User: How can a small helical binder cover a patch of exposed aromatic and aliphatic side chains while accommodating the polar groups around it? That is the problem posed by this site on the CxC2-like cysteine cluster KDZ transposase-associated domain-containing protein from Sphaerobolus stellatus.

Target: MYEQEVPLEELQCCIRCDSTAACFDCMDCDLPGLYCRECLLHSHRFLPCHHVRKWTGEMFTSTTLVALGLVFTMGHNGDPCPHIYSDGGPQEMIFVDTNGIHEVKVGWCWCAKARSPTLQLFASHYFPASMLRPRNAFKFRVLKYFQMLNNVARTTPWDFVDTMTRLTNIINPRSLPVSRV

Starting binder: MSIKEIAKAQAKLMKAYSEESEKADGKIDPDSLVKFFMLLLKYFPGDVEKFVKAFEEVEEEEEEQ

The predicted pose of the binder on its target:
């Protein structure tokens, strides 16, 4: 007998809207239960660095908020910018947080007063890895967390990166930076 | 560290990591991350707000031109 990761009801209702199409679990939220796709995306429109998984009826399988259609939008309270996306629409990025490495699609603000993409990331507390065309960003807290671990426990860059990689591999194999060193 | 020194360190950090990211075809590889955190230890002043402020000052100077 497996441990019960399935909701208590045989009909798995969405914890937000009671839809019977609930099959998505967030591994980082404190609220127990399954979401339907729509409620998952709405609840996570400001939480792009949460790990999610899909219940198939027999087991959980890996997925990502990006694969389910999440766009992390800059400004506009989570709504797409009303100005035309002349630059090709949402941009694919990789975000690094304390819980691992995440694939994210970013929707930039293109309003007349909009600052550069780099400054929009800073406003959301992400440190971009490049000044011109950021493809990766680090949540501010991961920088502070590493610095603190290094100061207090002498955690090396190698040990910290190994930790981040292991957390990512265990939780969400599909989002791995599959690279050959 | 002065604001100018912070901005220079930030530019070195971003350039070095960006070059490694391109070699990995846009994926993050463990060795590139290790380099990033090694450079962070060397150049990061312990205050994320100072990094952001230094970058904003560089961007403002570029806009004035």
């Amino acid at each position: 007998m497996y441990e019960q990761e399935v909701p208590l009801e045989e009909l798995q209702c969405c914890i937000r809207c009671d839809s019977t199409a609930a099959c998505f679990d967030c591994m980082d939220c404190d609220l127990p239960g399954l979401y339907c796709r729509e409620c998952l995306l709405h609840s996570h429109r400001f939480l792009p660095c949460h790990h999610v998984r899909k219940w198939t009826g027999e087991m959980f399988t890996s997925t990502t908020l990006v694969a389910l259609g999440l766009v992390f939008t800059m400004g506009h309270n989570g709504d797409p910018c009303p100005h035309i996306y002349s630059d090709g629409g949402p941009q694919e990025m990789i975000f690094v947080d304390t819980n691992g490495i995440h694939e994210v699609k970013v929707g930039w603000c293109w309003c007349a007063k909009a600052r550069s993409p780099t400054l929009q990331l800073f406003a959301s507390h992400y440190f971009p890895a490049s000044m011109l065309r950021p493809r990766n960003a680090f949540k501010f807290r991961v920088l502070k967390y590493f610095q603190m671990l290094n100061n207090v426990a002498r955690t090396t860059p190698w040990d910290f990166v190994d930790t981040m990689t292991r957390l990512t591999n265990i939780i969400n194999p599909r989002s791995l930076p599959v690279s050959r060193v | 560290m002065s604001i100018k020194e912070i901005a220079k360190a930030q530019a070195k950090l971003m350039k070095a990591y960006s070059e490694e990211s391109e070699k990995a075809d846009g994926k993050i590889d463990p060795d590139s991350l290790v380099k990033f955190f090694m450079l962070l230890l060397k150049y990061f002043p312990g205050d994320v707000e100072k990094f952001v402020k230094a970058f904003e000052e560089v961007e403002e100077e570029e806009e004035e031109q």

Model: The binder lays three helices against that patch. It has 65 residues, so any higher number here belongs to the target. Every structure and effect comes from computation, and none has been confirmed by experiment. Each trial changes the baseline, the best design so far.

User: Does E22Q+P30A compromise recognition of the target?

Model: No, predicted recognition is essentially unaffected. In helix 1, E22 grazes target R133, while neutral Q22 has no lasting partner. In helix 2, P30 brushes V161, T165 and S179, and A30 only V161. Such marginal contacts probably contribute little, and the baseline stays.

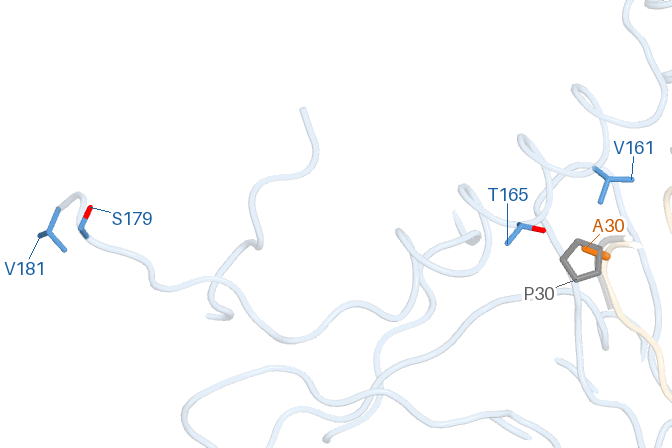
P30A near target V161, T165 and S179, with the old side chain gray, the new one orange and target residues blue. The close-ups each come from a single predicted structure, whose polar contacts are dashed; the text goes by what most predictions agree on, which may be fewer bonds.

User: True or false: Q10L+M14Q makes the binder weaker.

Model: False; predicted binding barely shifts. In helix 1, L10 rests against target F127, which Q10 only skims. Q14 gives up methionine's contact with that ring, but hydrogen-bonds to the P128 backbone and still meets A129, S130 and M131. The changes may offset each other, and neither is kept.

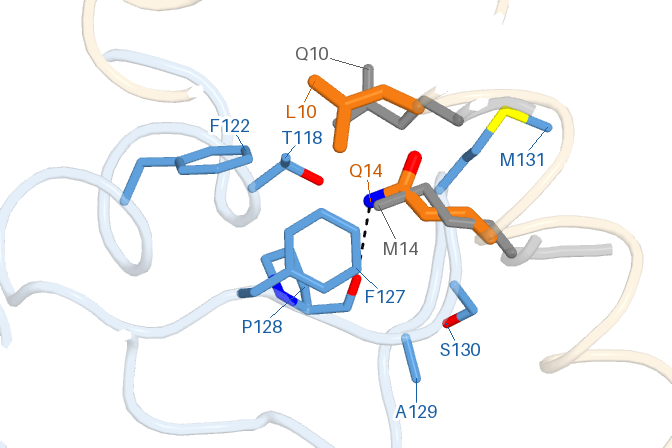
Q10L+M14Q beside target F127, P128, A129, S130 and M131.

User: Is F37V a gain or a loss for binding?

Model: A predicted loss. From helix 2, F37 nestles among target F138, F146, P157, F160 and V161. Valine is probably too short to fill that hydrophobic hollow, though the variant has no reliable modelled placement to confirm this. F37 stays.

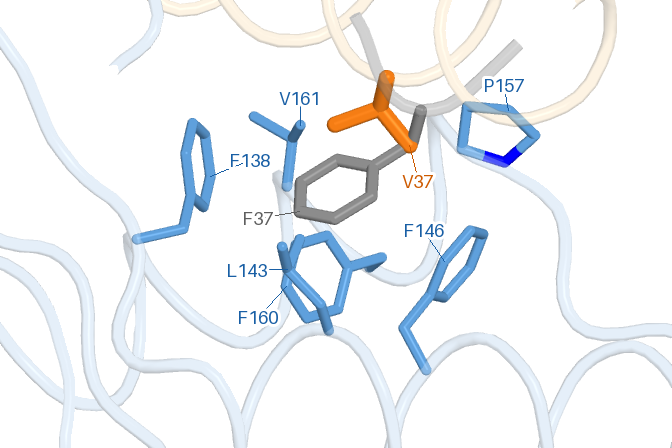
F37V amid target F138, F146, P157, F160 and V161.

User: Does S18A+V52I compromise recognition?

Model: No, predicted recognition improves. In helix 3, I52 keeps valine's contacts with target F122 and F140 and also reaches L143. Binder F55 gains F127 and P128 but releases L119, while F36 leaves F127 and L40 leaves L143. A18, like the serine before it, hardly meets the target, though alanine generally favors helices. Either change could be responsible, and both enter the baseline.

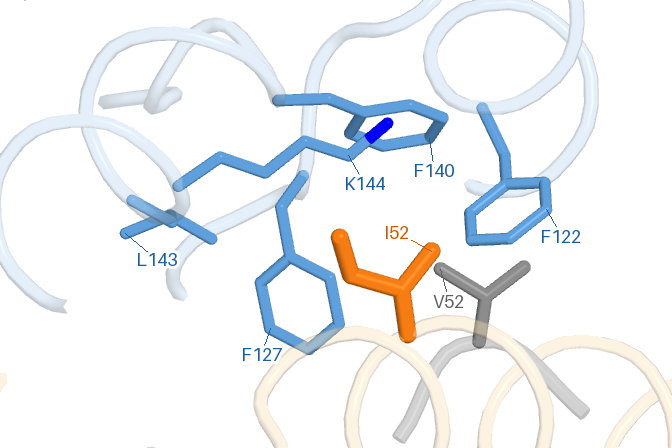
V52I near target F122, F140 and L143, with the old binder laid onto the new pose.

User: True or false: F44P weakens binding.

Model: True, it is predicted to weaken. Either residue at this loop position only brushes target Q147, so local contacts do not explain it. Farther away, binder M14 loses A129, S130 and M131, although other contacts form. Proline may restrict the loop and alter how the helices sit. F44 stays.

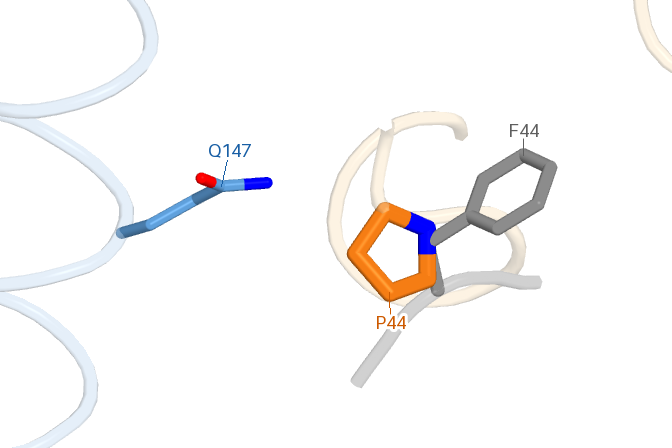
F44P beside target Q147.

User: Is I52Q+F55L a gain or a loss?

Model: Seemingly a loss, as modelled. Q52 still meets target F122 and F140 but drops L143, placing a polar amide among greasy rings. L55 touches L119 and F122, giving up phenylalanine's contacts with F127, P128 and M131. Binder Y17 and S21 also lose N136. Either change could hurt, and both are discarded.

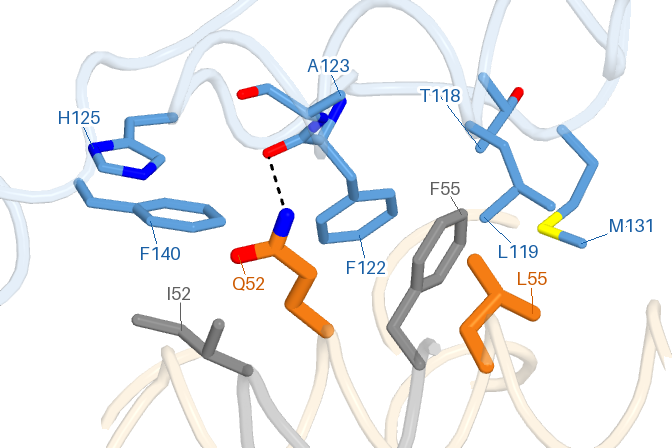
I52Q+F55L near target L119, F122, M131 and F140.

User: Does V48I compromise recognition?

Model: No, predicted recognition holds about steady. Both residues in helix 3 lie against target L143, K144 and Q147, with a backbone hydrogen bond to Q147. The extra carbon finds no new partner, and binder I52 loses L143. The baseline keeps valine.

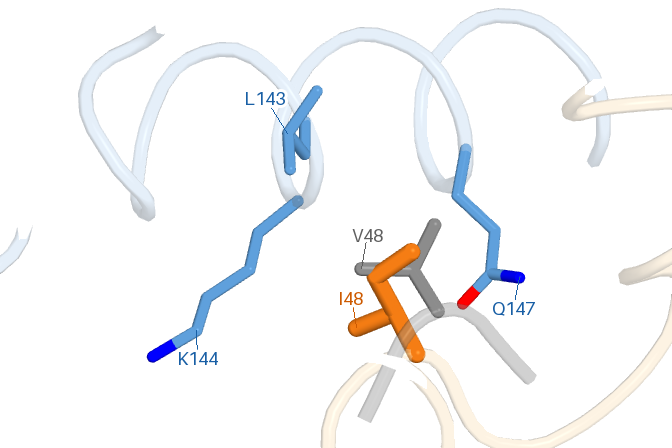
V48I against target L143, K144 and Q147.

User: True or false: D47N makes the binder weaker.

Model: False; expected binding hardly moves. Aspartate and asparagine in this loop both just graze target Q147, which suggests the charge matters little. Binder Q10 picks up F127 without evident benefit, and D47 stays.

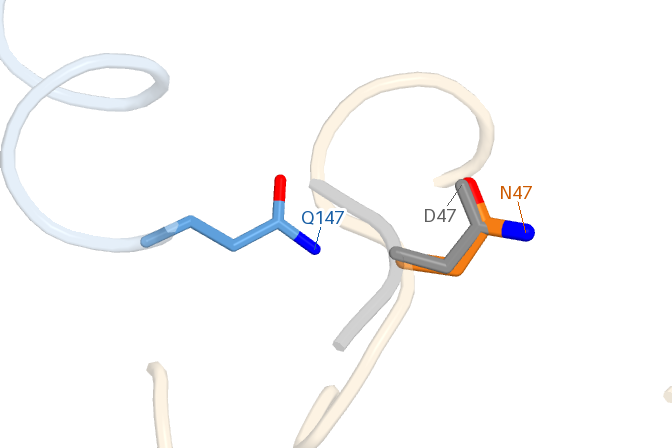
D47N beside target Q147.

User: Is I52M a gain or a loss?

Model: The prediction is a loss. M52 retains target F140 and L143 but trades F122 for F127. Binder F55 loses F127 and P128, and Y17 loses N136. Since methionine is also hydrophobic, shape probably matters: a compact, branched side chain may seat helix 3 better than a long, flexible one. I52 stays.

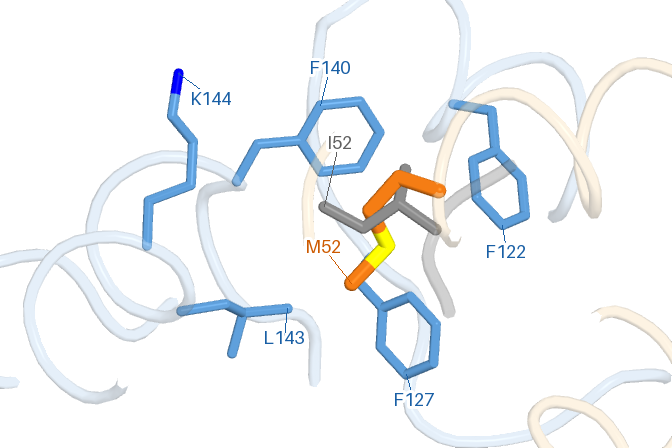
I52M among target F122, F127, F140 and L143.

User: Does F36K compromise recognition?

Model: Yes, predicted recognition is severely compromised. From helix 2, F36 contacts target F138 and L143, whereas K36 reaches only A129. The binder shifts, with Y17 moving onto F127 and M131 as M14 loses F127, A129 and S130. Burying a charge on this nonpolar surface is probably costly. The change is dropped.

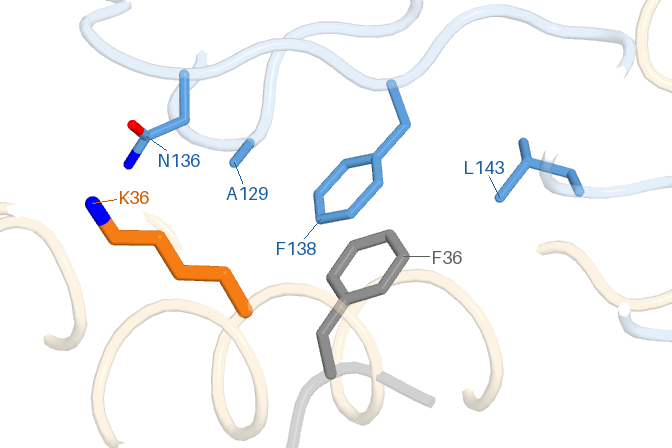
F36K near target A129, F138 and L143.

User: True or false: Y17L+F36L weakens binding.

Model: True, modelled binding weakens. In helix 1, Y17 spans target A129, N136 and F138, but L17 keeps only A129. L36 holds F138 and loses L143, as does binder I52. Leucines seem to cover less surface than the rings, though the two effects cannot be separated. The baseline is unchanged.

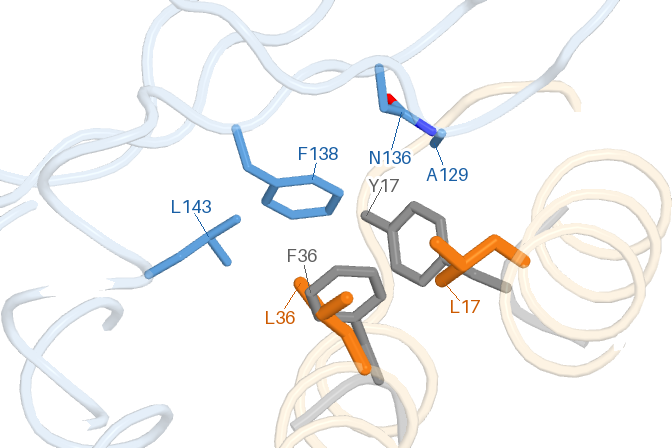
Y17L+F36L near target A129, N136, F138 and L143.

User: Is L41V a gain or a loss?

Model: Seemingly a gain, by prediction. In helix 2, L41 touches target F146, N150 and P157, and V41 only F146. That shrinking contact does not itself explain the result. Elsewhere, binder Q10 gains F127, I28 gains V178 and the D47 backbone hydrogen-bonds to Q147, while M14 loses A129. The shorter side chain may let the binder settle better. V41 joins the baseline.

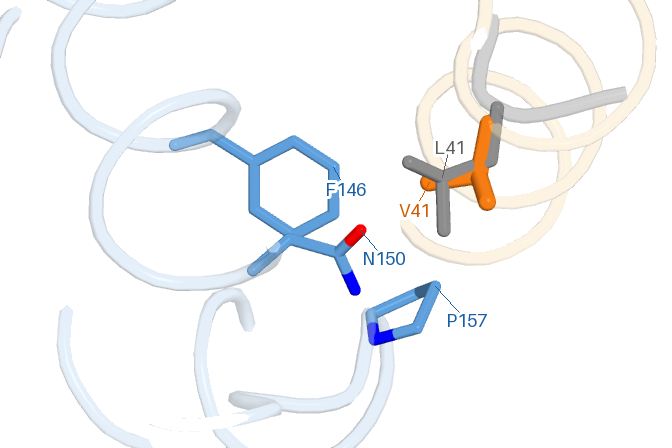
L41V beside target F146, N150 and P157.

User: Does F36W+E59K compromise recognition?

Model: No, recognition is predicted to improve. W36 keeps target F138 and exchanges L143 for F127 and A129. Binder M14 regains A129, while I52 loses L143. In helix 3, K59 leans on L119 just as glutamate does. The broader ring plausibly suits this surface, but the charge reversal may also contribute. Both are carried forward.

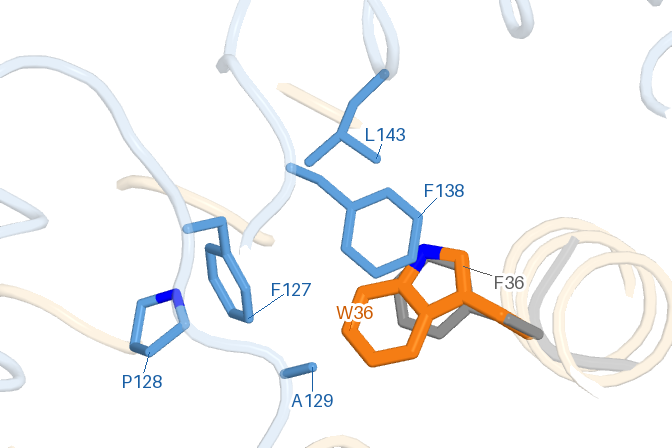
F36W near target F127, A129, F138 and L143.

User: True or false: K27Y makes the binder weaker.

Model: True, it is predicted to be much weaker. K27, in the loop before helix 2, only skims target I94, and the variant cannot be placed reliably on the target. The contacts leave this large drop unexplained. K27 stays.

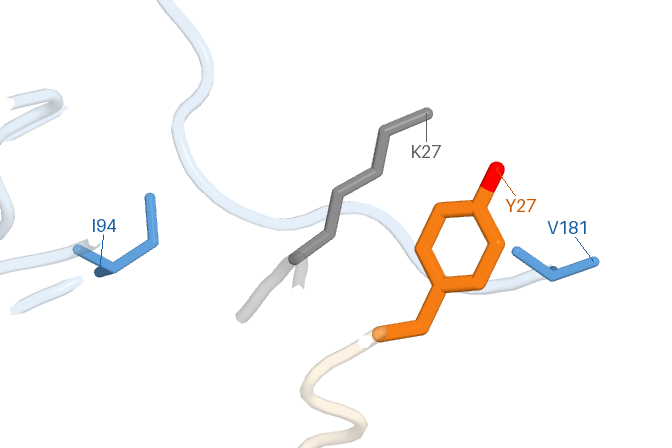
K27Y near target I94 and V181.

User: Is V34I+M38I a gain or a loss?

Model: Seemingly neither; the prediction is a wash. In helix 2, I34 keeps target W158 and V161 but loses P157, while I38 covers P157 and W158 as methionine does. Binder S21 loses its hydrogen bond to N136, and E22 its salt bridge to R135, with little net effect. Neither change is kept.

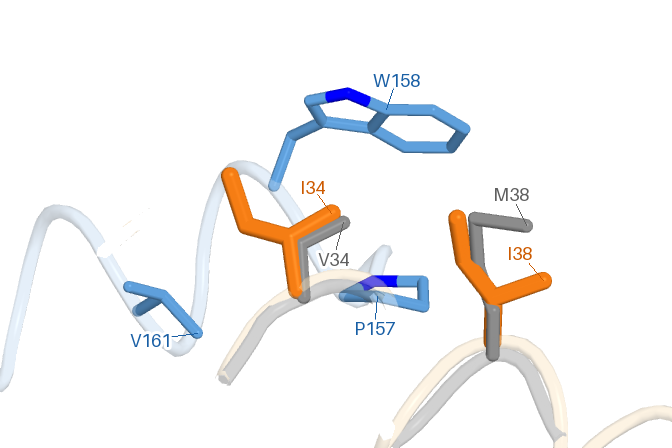
V34I+M38I against target P157, W158 and V161.

User: Which design is best overall?

Model: The one carrying S18A+F36W+L41V+V52I+E59K. It is predicted to bind far better than the start, and its modelled interface is confident.

Final binder: MSIKEIAKAQAKLMKAYAEESEKADGKIDPDSLVKWFMLLVKYFPGDVEKFIKAFEEVKEEEEEQ

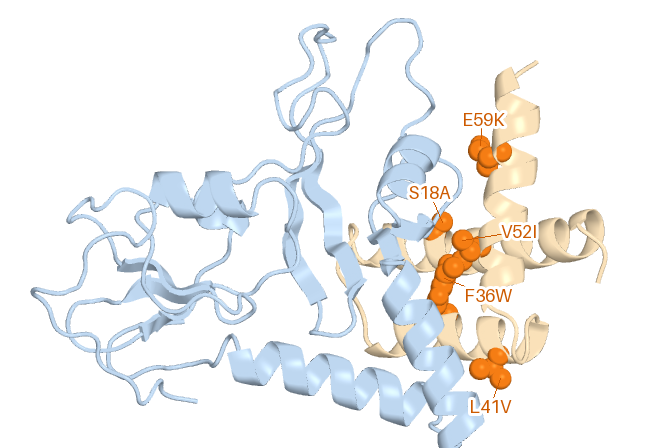
The final complex, with the target pale blue, the binder pale orange and side chains that differ from the start as orange spheres.

User: What does this target want from a binder?

Model: The predictions favor a hydrophobic face built around aromatic rings. Binder F37 fills the hollow by target F138, F146 and F160, and W36 spans F127, A129 and F138. Y17 and F55 extend that cover, although each is replaced only alongside another change.

Around the rings, they favor compact, branched side chains: valine over leucine at 41, isoleucine over methionine at 52, and either valine or isoleucine at 48. Binder positions 34 and 38 tolerate isoleucine against target W158, and M14 covers F127 through M131.

At the rim, the final model has binder Y17 and S21 hydrogen-bonding to target N136, E22 and D25 pairing with R135, and E49 pairing with K144. The individual worth of these bonds is uncertain.

The predictions argue against lysine at 36, valine at 37, and the pairs Y17L+F36L and I52Q+F55L. They also disfavor proline at 44 and especially tyrosine at 27, even though those loop positions scarcely touch the target.